# Mutating a minibinder against a phage-related protein from Bacillota

Target sequence: MFNKKNNIFVRTPDLKLQTYHTSGGKDLIIEYLDSLPKDESALGYAILEMLANRGFEALEALETRQVRGKLWEIKFRRKNRIFYAVVEDGCVYLLHACKKQKGKAEIHEIETALQRMKEIL

Starting binder sequence: SKAEERKIWKEHAKLFKEYKKILDENEDLEFFKKLAEKTRKQHDTAPEKQKPFFQILLNLVEAKIESLQ

Predicted structure:
Amino acid sequence: MFNKKNNIFVRTPDLKLQTYHTSGGKDLIIEYLDSLPKDESALGYAILEMLANRGFEALEALETRQVRGKLWEIKFRRKNRIFYAVVEDGCVYLLHACKKQKGKAEIHEIETALQRMKEIL
Amino acid sequence: SKAEERKIWKEHAKLFKEYKKILDENEDLEFFKKLAEKTRKQHDTAPEKQKPFFQILLNLVEAKIESLQ
Repeated sequence: MFNKKNNIFVRTPDLKLQTYHTSGGKDLIIEYLDSLPKDESALGYAILEMLANRGFEALEALETRQVRGKLWEIKFRRKNRIFYAVVEDGCVYLLHACKKQKGKAEIHEIETALQRMKEIL
Repeated sequence: SKAEERKIWKEHAKLFKEYKKILDENEDLEFFKKLAEKTRKQHDTAPEKQKPFFQILLNLVEAKIESLQ
């Protein structure tokens, strides 16, 4: 599947989920989920699979909160959250995953997600 | 039809929310073993297009069972 900005051949009508990758190709969302205890990891993967199948419609089954502007978060048990934005054609782009923090650490997590959102918009 | 797909999705979304609540509120291994049996039957009897959803639910229950052992 070919997907490139400003190219007249870009057609991805059923692309429903994307996850943030480093320039080296590491999927940072998957890396986070794989670091979790099995019951938490299983729920994270279930969330990703539902998003991959239904795109933004899957959000109806999830606990979500607007963080700032287009940046939102999905929350799941034991203080896990996945920051996301809904992009073109109902595609959900997962930007950053972490535990809920306090104080400056929380600001840092939000700023990480905001910077990544800026890179993909 | 899209209307039928939307209705099925709403039912599945409600069921997923119920499973999440059950997973959060219960720690009884025998309860979850029975829930896994029920969920597996739902999976096996579901139309092919719906089996992936019930597999998601089954995976969650099985991960919970593992965590309780």

All structures and outcomes here are computed predictions, and none has been tested experimentally.

## Lysine in place of Phe16

Relative to the running best, for now the starting binder, the Lys16 mutant is predicted to bind far worse. Phe16, on the binder's first helix, rests against the target's Ala46 and Met50. With lysine there is no reliable pose, likely because a charge is costly to bury against nonpolar side chains. Phe16 stays.

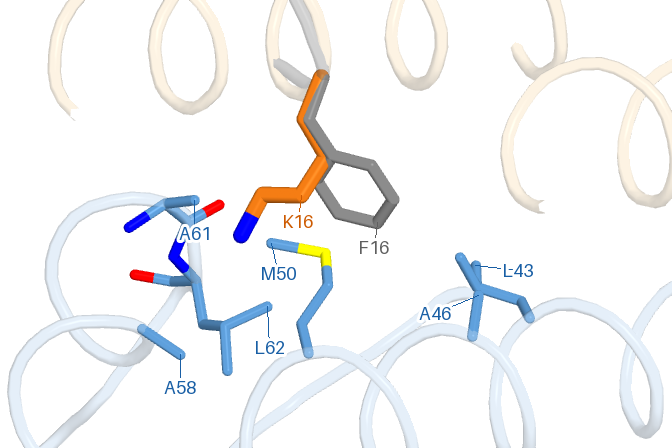
Lysine (orange) in place of Phe16 (gray), overlaid on the earlier pose, with target residues including Ala46 and Met50 in blue. Throughout, dashed lines are the polar contacts of just the one model drawn; a bond that most other predictions lack is treated as absent in the text.

## Tyrosine in place of Trp9

Under this mutation, the predicted affinity moves downward. Trp9 spreads across the target's Met50, Arg54, Glu57, Ala58 and Ala61, and hydrogen-bonds to its Glu60 and the backbone of its Glu57. Tyrosine reaches only target Arg54, Glu57 and Glu60, without those hydrogen bonds. The smaller ring seems unable to cover the patch, so Trp9 stays.

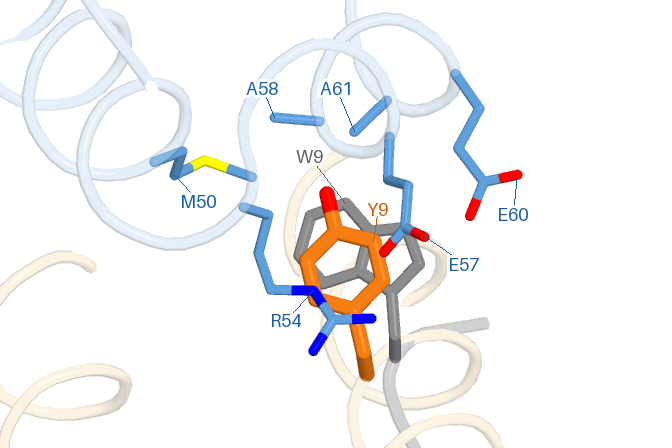
Tyrosine in place of Trp9, near target Met50, Arg54, Glu57 and Glu60.

## Glutamine in place of Glu5, leucine in place of Lys20, methionine in place of Ala63

Here is the call for this trio: predicted binding is down, and none is kept. Leu20 still touches target Leu43 but cannot make lysine's hydrogen bond to the backbone of target Ala61. Gln5 loses a faint contact with target Arg54. Met63 settles against target Lys38 and Ala42, while the binder's Glu66 and Ser67 lose their packing nearby. No single mutation can be blamed.

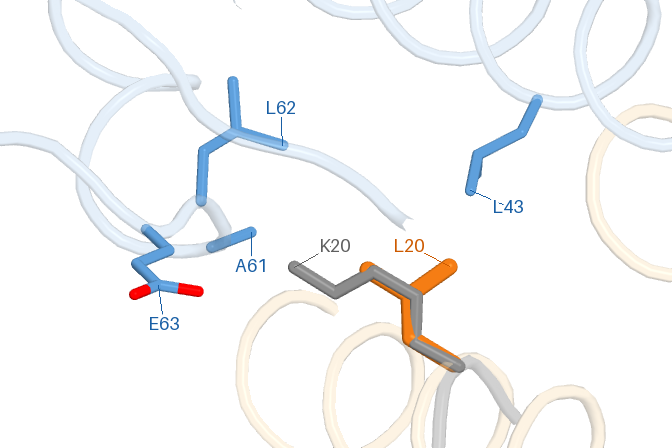
Leucine in place of Lys20, near target Leu43 and Ala61.

## Tyrosine in place of Glu66

Relative to the running best, the Tyr66 mutant is expected to bind about the same. Glu66, on the binder's third helix, lies against target Lys38 and forms a salt bridge with it. Tyrosine preserves only the packing, which suggests the charge pair is dispensable. Glu66 is retained.

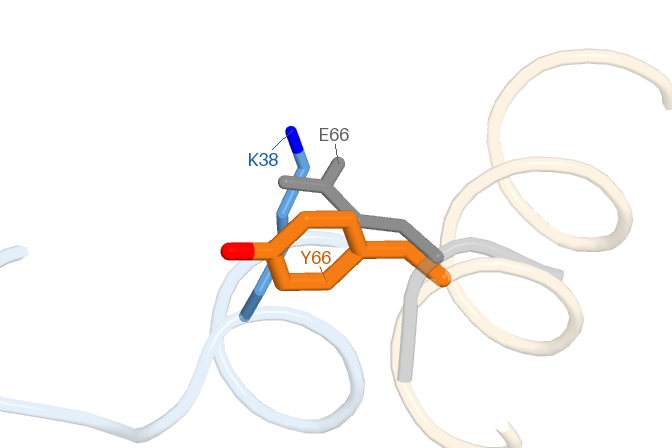
Tyrosine in place of Glu66, beside target Lys38.

## Leucine in place of Lys17

Under this mutation, the modelled affinity moves sharply downward. Leucine still touches target Ala61 but gives up the hydrogen bond to the backbone of target Glu60. The binder's Lys20 also loses its contacts, and its Phe16 leaves target Ala46. Lys17 may help hold this stretch of helix in position, and it stays.

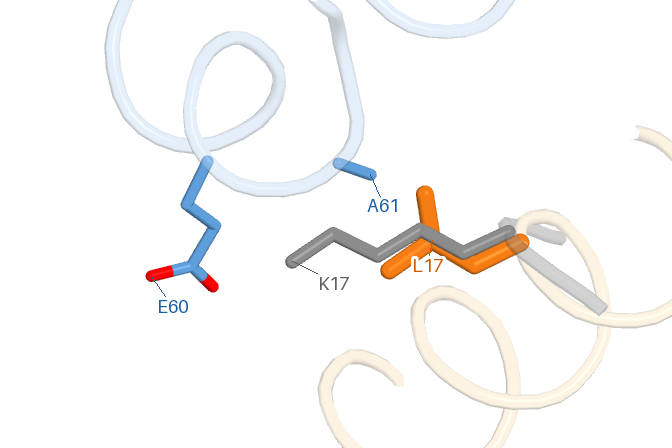
Leucine in place of Lys17, beside target Glu60 and Ala61.

## Asparagine in place of Arg6, serine in place of Trp9, leucine in place of Lys17

The call for these three: predicted binding is far down, and they are discarded. No dependable pose emerges. The mutant removes Arg6's salt bridge to target Glu60, Trp9's broad ring and Lys17's hydrogen bond. Leu17 is already very damaging alone, so the share of the others is unclear.

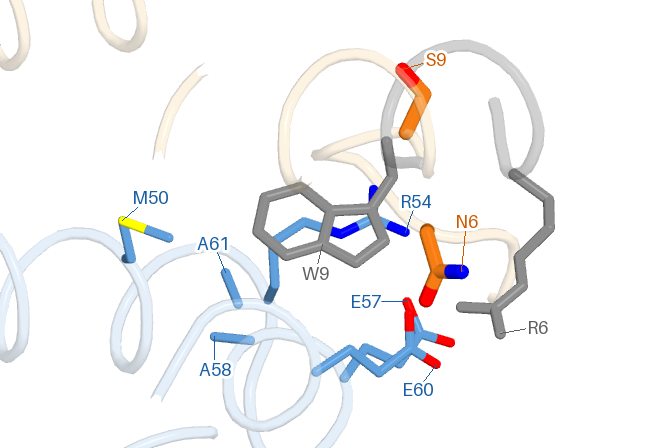
Serine in place of Trp9 and asparagine in place of Arg6, overlaid on the earlier pose near target Met50, Arg54 and Glu60.

## Asparagine in place of Arg6

Relative to the running best, the mutant with only Asn6 is predicted to bind about the same. A hydrogen bond to target Arg54 replaces the salt bridge to target Glu60, and the binder's Trp9 slips off target Ala61. Either the bridge matters little or the new bond compensates. The mutation is not adopted.

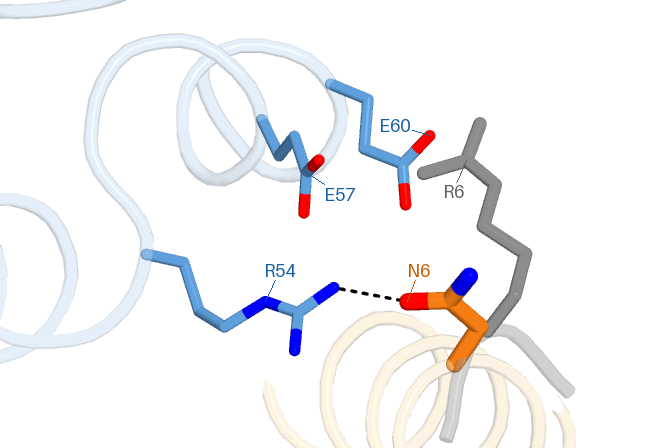
Asparagine in place of Arg6, near target Arg54, Glu57 and Glu60.

## Leucine in place of Phe16

With leucine here, the computed affinity moves steeply downward. Leu16 reaches target Met50 but no longer target Ala46, and the binder's Trp9 loses target Ala61. Taken with the lysine mutant, this suggests that the site needs the ring's size and shape as well as its nonpolar character. Phe16 stays.

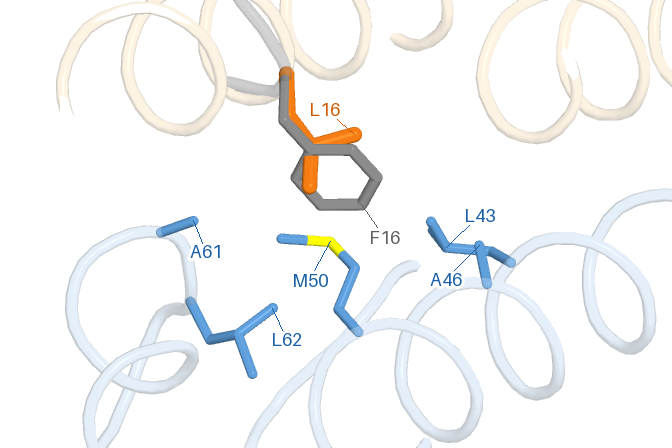
Leucine in place of Phe16, near target Leu43, Ala46 and Met50.

## Histidine in place of Arg6, phenylalanine in place of His12, valine in place of Ala13

Here is the call for this set: predicted binding is up, and the mutant becomes the running best. Phe12 lies against target Met50, where His12 had no lasting contact. Val13 touches target Glu60 as well as the Ala61 that alanine reached, while His6 gives up the salt bridge. The binder's Phe16 trades target Ala46 for Leu62, and its Trp9 loses packing with target Glu57 and Ala61. Extra nonpolar contact plausibly explains the gain, though no mutation is isolated.

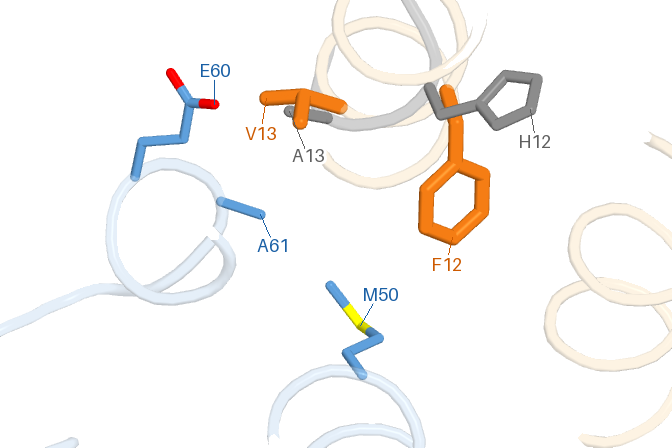
Valine in place of Ala13 and phenylalanine in place of His12, near target Met50, Glu60 and Ala61.

## Methionine in place of Lys64

Relative to the running best, the Met64 mutant is predicted to bind better. Lys64 puts a positive charge close to the target's positive Arg77. Methionine is similarly long but neutral, and it lies against that arginine, apparently turning repulsion into useful packing. This mutant becomes the running best.

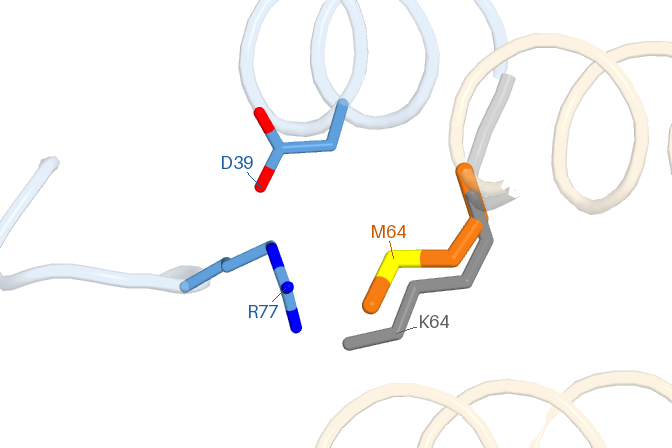
Methionine in place of Lys64, near target Asp39 and Arg77.

## Leucine in place of Lys17, arginine in place of Ala63, lysine in place of Met64

Under these mutations, the expected affinity moves far downward. The binder cannot be placed with confidence. Leu17 and Lys64 are each unfavorable in earlier comparisons, so little can be said about arginine at position 63, where alanine only grazes target Lys38, Asp39 and Ala42. All three are dropped.

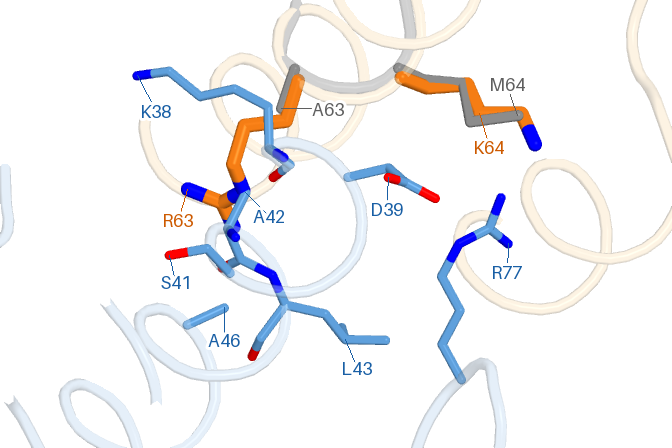
Arginine in place of Ala63 and lysine in place of Met64, overlaid on the earlier pose near target Lys38, Asp39 and Arg77.

## Valine in place of Lys51

The call for Val51: predicted binding is essentially flat. Neither side chain makes a lasting contact with the target, which likely explains the indifference. Lys51 remains.

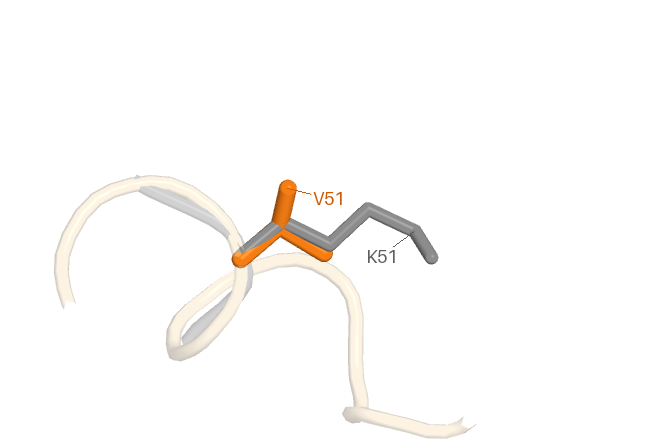
Valine in place of Lys51, with no target residue close enough to show.

## Isoleucine in place of Phe12

Relative to the running best, the Ile12 mutant is expected to bind about the same. Isoleucine only brushes target Met50, but the binder's Phe53 now meets that methionine, perhaps covering for the missing ring. The binder's Phe16 also exchanges target Leu43 for Ala46. Phe12 stays, though it appears replaceable.

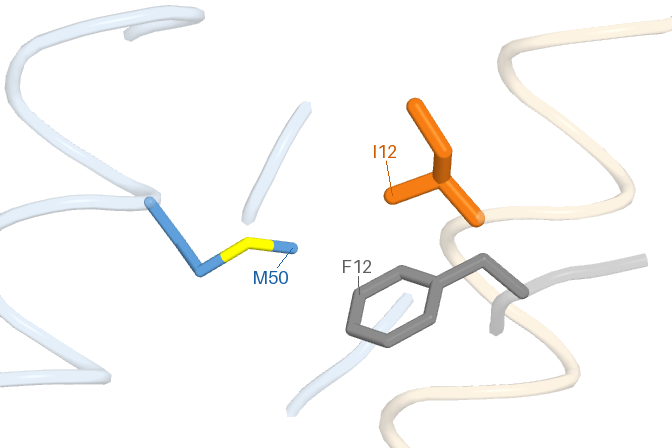
Isoleucine in place of Phe12, beside target Met50.

## Leucine in place of Phe53

Under this mutation, the predicted affinity hardly moves. In the running best, Phe53 has no persistent contact with the target, and leucine gains none. The mutation is left out.

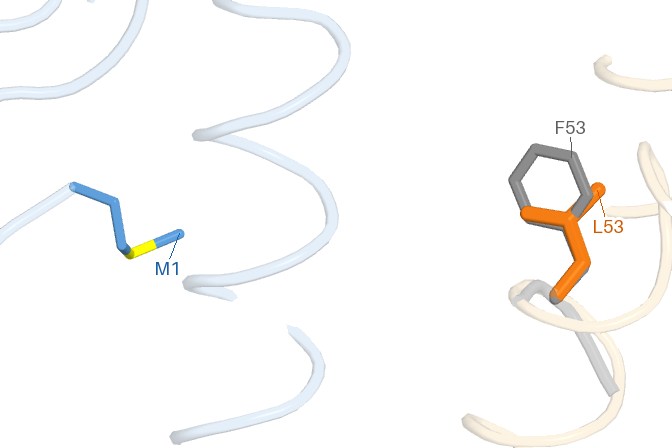
Leucine in place of Phe53, near target Met1.

## Alanine in place of Val13, lysine in place of Gln55, lysine in place of Met64

Here is the call for this combination: modelled binding is far down, so it is rejected. Ala13 scarcely reaches target Glu60 and Ala61, Lys64 brings back the like charge beside target Arg77, and the binder's Lys20 loses target Leu43. Position 55 has no regular contact either way. Lys64 probably contributes, given the earlier single mutation, but the cost of shrinking Val13 is not isolated.

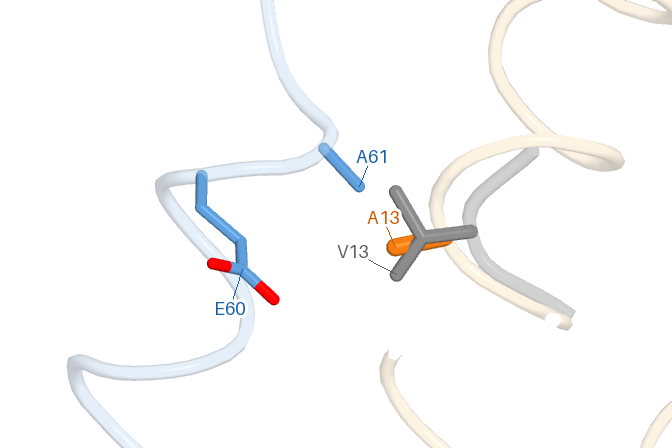
Alanine in place of Val13, beside target Glu60 and Ala61.

## Tryptophan in place of Asp24

Relative to the running best, the Trp24 mutant is predicted to bind far worse. Asp24 forms a salt bridge with target Arg77, whereas tryptophan merely leans on it. Along the helix, the binder's Val13 and Lys17 lose target Glu60, and its Phe16 loses target Leu62. The missing charge, the added bulk or both may be responsible. Asp24 stays.

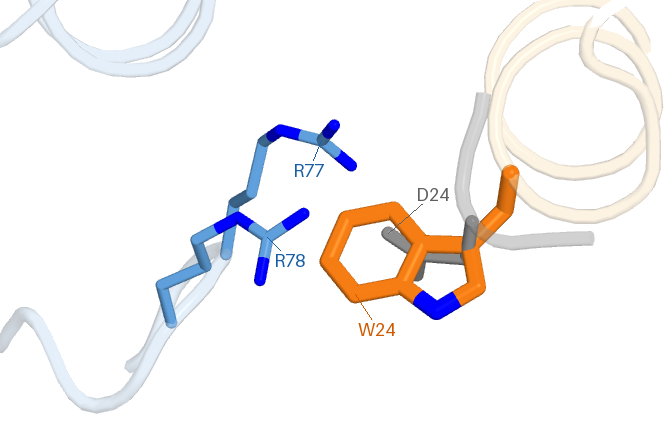
Tryptophan in place of Asp24, near target Arg77 and Arg78.

## Arginine in place of Lys10, arginine in place of Leu60, asparagine in place of Ser67

Under these three, the computed affinity moves sharply downward, and none is kept. No trustworthy pose is found. In the running best, Lys10 pairs with target Glu60, Ser67 touches target Asp39, and Leu60 nestles among target Ala42, Leu43 and Ala46. Arginine on that nonpolar patch is the likeliest culprit, although it is not tested alone.

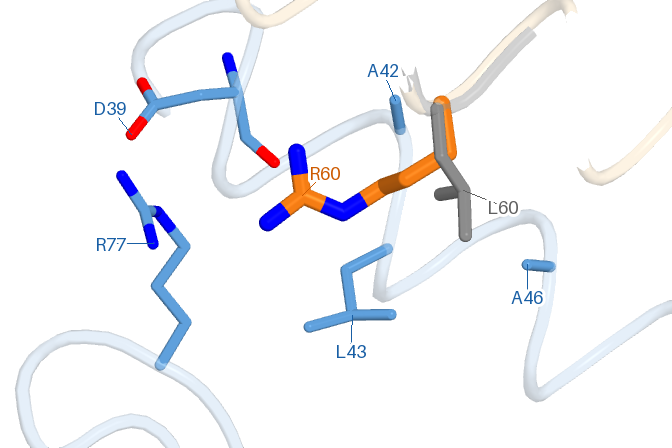
Arginine in place of Leu60, overlaid on the earlier pose near target Ala42, Leu43 and Ala46.

## Alanine in place of Leu23

The call for Ala23: predicted binding is far down. Leu23's backbone hydrogen bond to target Arg77 disappears and the pose shifts. The binder's Phe12 and Phe16 leave target Met50, while its Ile56 moves onto target Met50 and Asn53. Alanine has the same backbone, so the contacts do not explain the shift; leucine may support the binder's own fold. Leu23 stays.

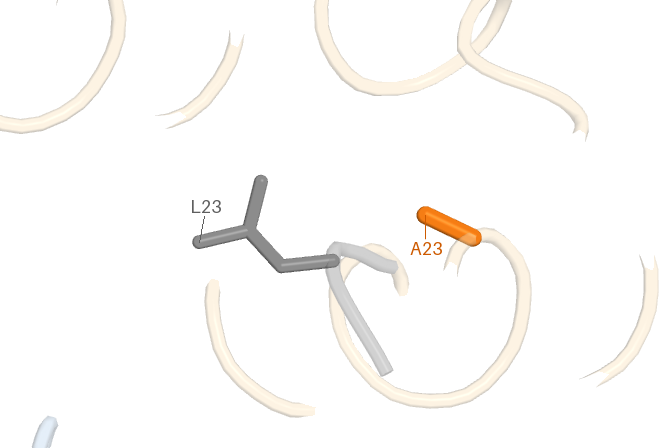
Alanine in place of Leu23, with the old binder overlaid on the new pose and no target residue close enough to show.

## Tyrosine in place of Phe53

Relative to the running best, the Tyr53 mutant is expected to bind about the same. Phenylalanine has no stable target contact, and tyrosine only skims target Arg54, apparently too lightly to matter. Phe53 remains.

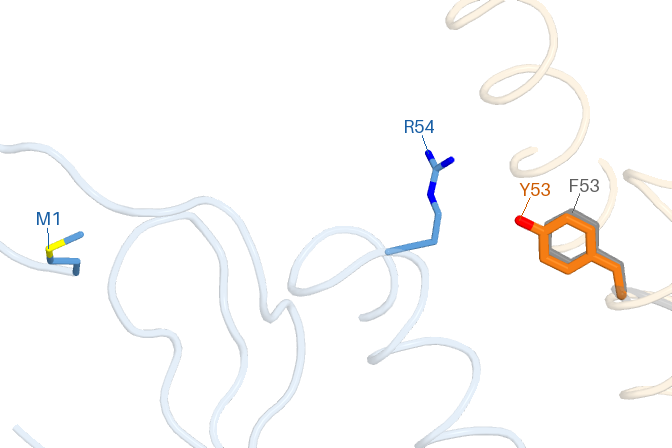
Tyrosine in place of Phe53, near target Met1 and Arg54.

## What this target wants from a binder

The best design overall carries His6, Phe12, Val13 and Met64. It is predicted to bind better than the starting binder, with a confidently modelled interface.

Final binder sequence: SKAEEHKIWKEFVKLFKEYKKILDENEDLEFFKKLAEKTRKQHDTAPEKQKPFFQILLNLVEAMIESLQ

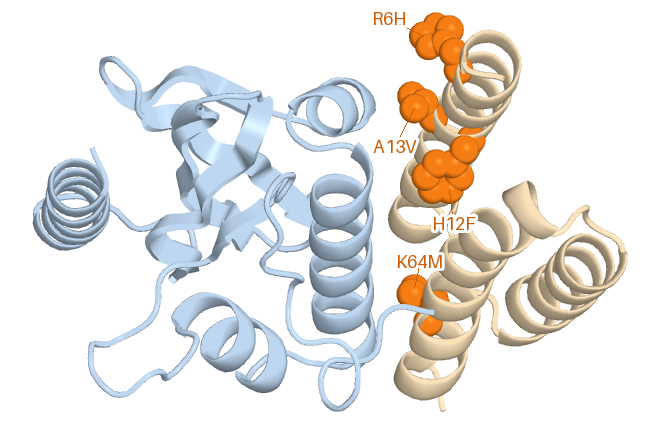
The final complex, with the target pale blue, the binder pale orange and the mutated side chains as orange spheres.

On the binder's first helix, the predictions favor large aromatics around target Met50: tryptophan at 9 and phenylalanine at 16. Nonpolar residues at 12 and 13 accompany a gain, with phenylalanine or isoleucine serving at 12. Lys17, and probably Lys20, supply useful hydrogen bonds to the target's backbone.

Near target Arg77, the predictions favor leucine at 23, a negative charge at 24 and neutral methionine at 64. On the third helix, Leu60 appears well suited to the target's Ala42, Leu43 and Ala46. Binder positions 6, 51, 53 and 66 tolerate the substitutions tried.

The predictions argue against shrinking the binder's Trp9, Phe16 or Leu23, putting charges on the nonpolar patches, placing lysine beside target Arg77, and trading the polar contacts of the binder's Lys17 or Asp24 for hydrophobic packing.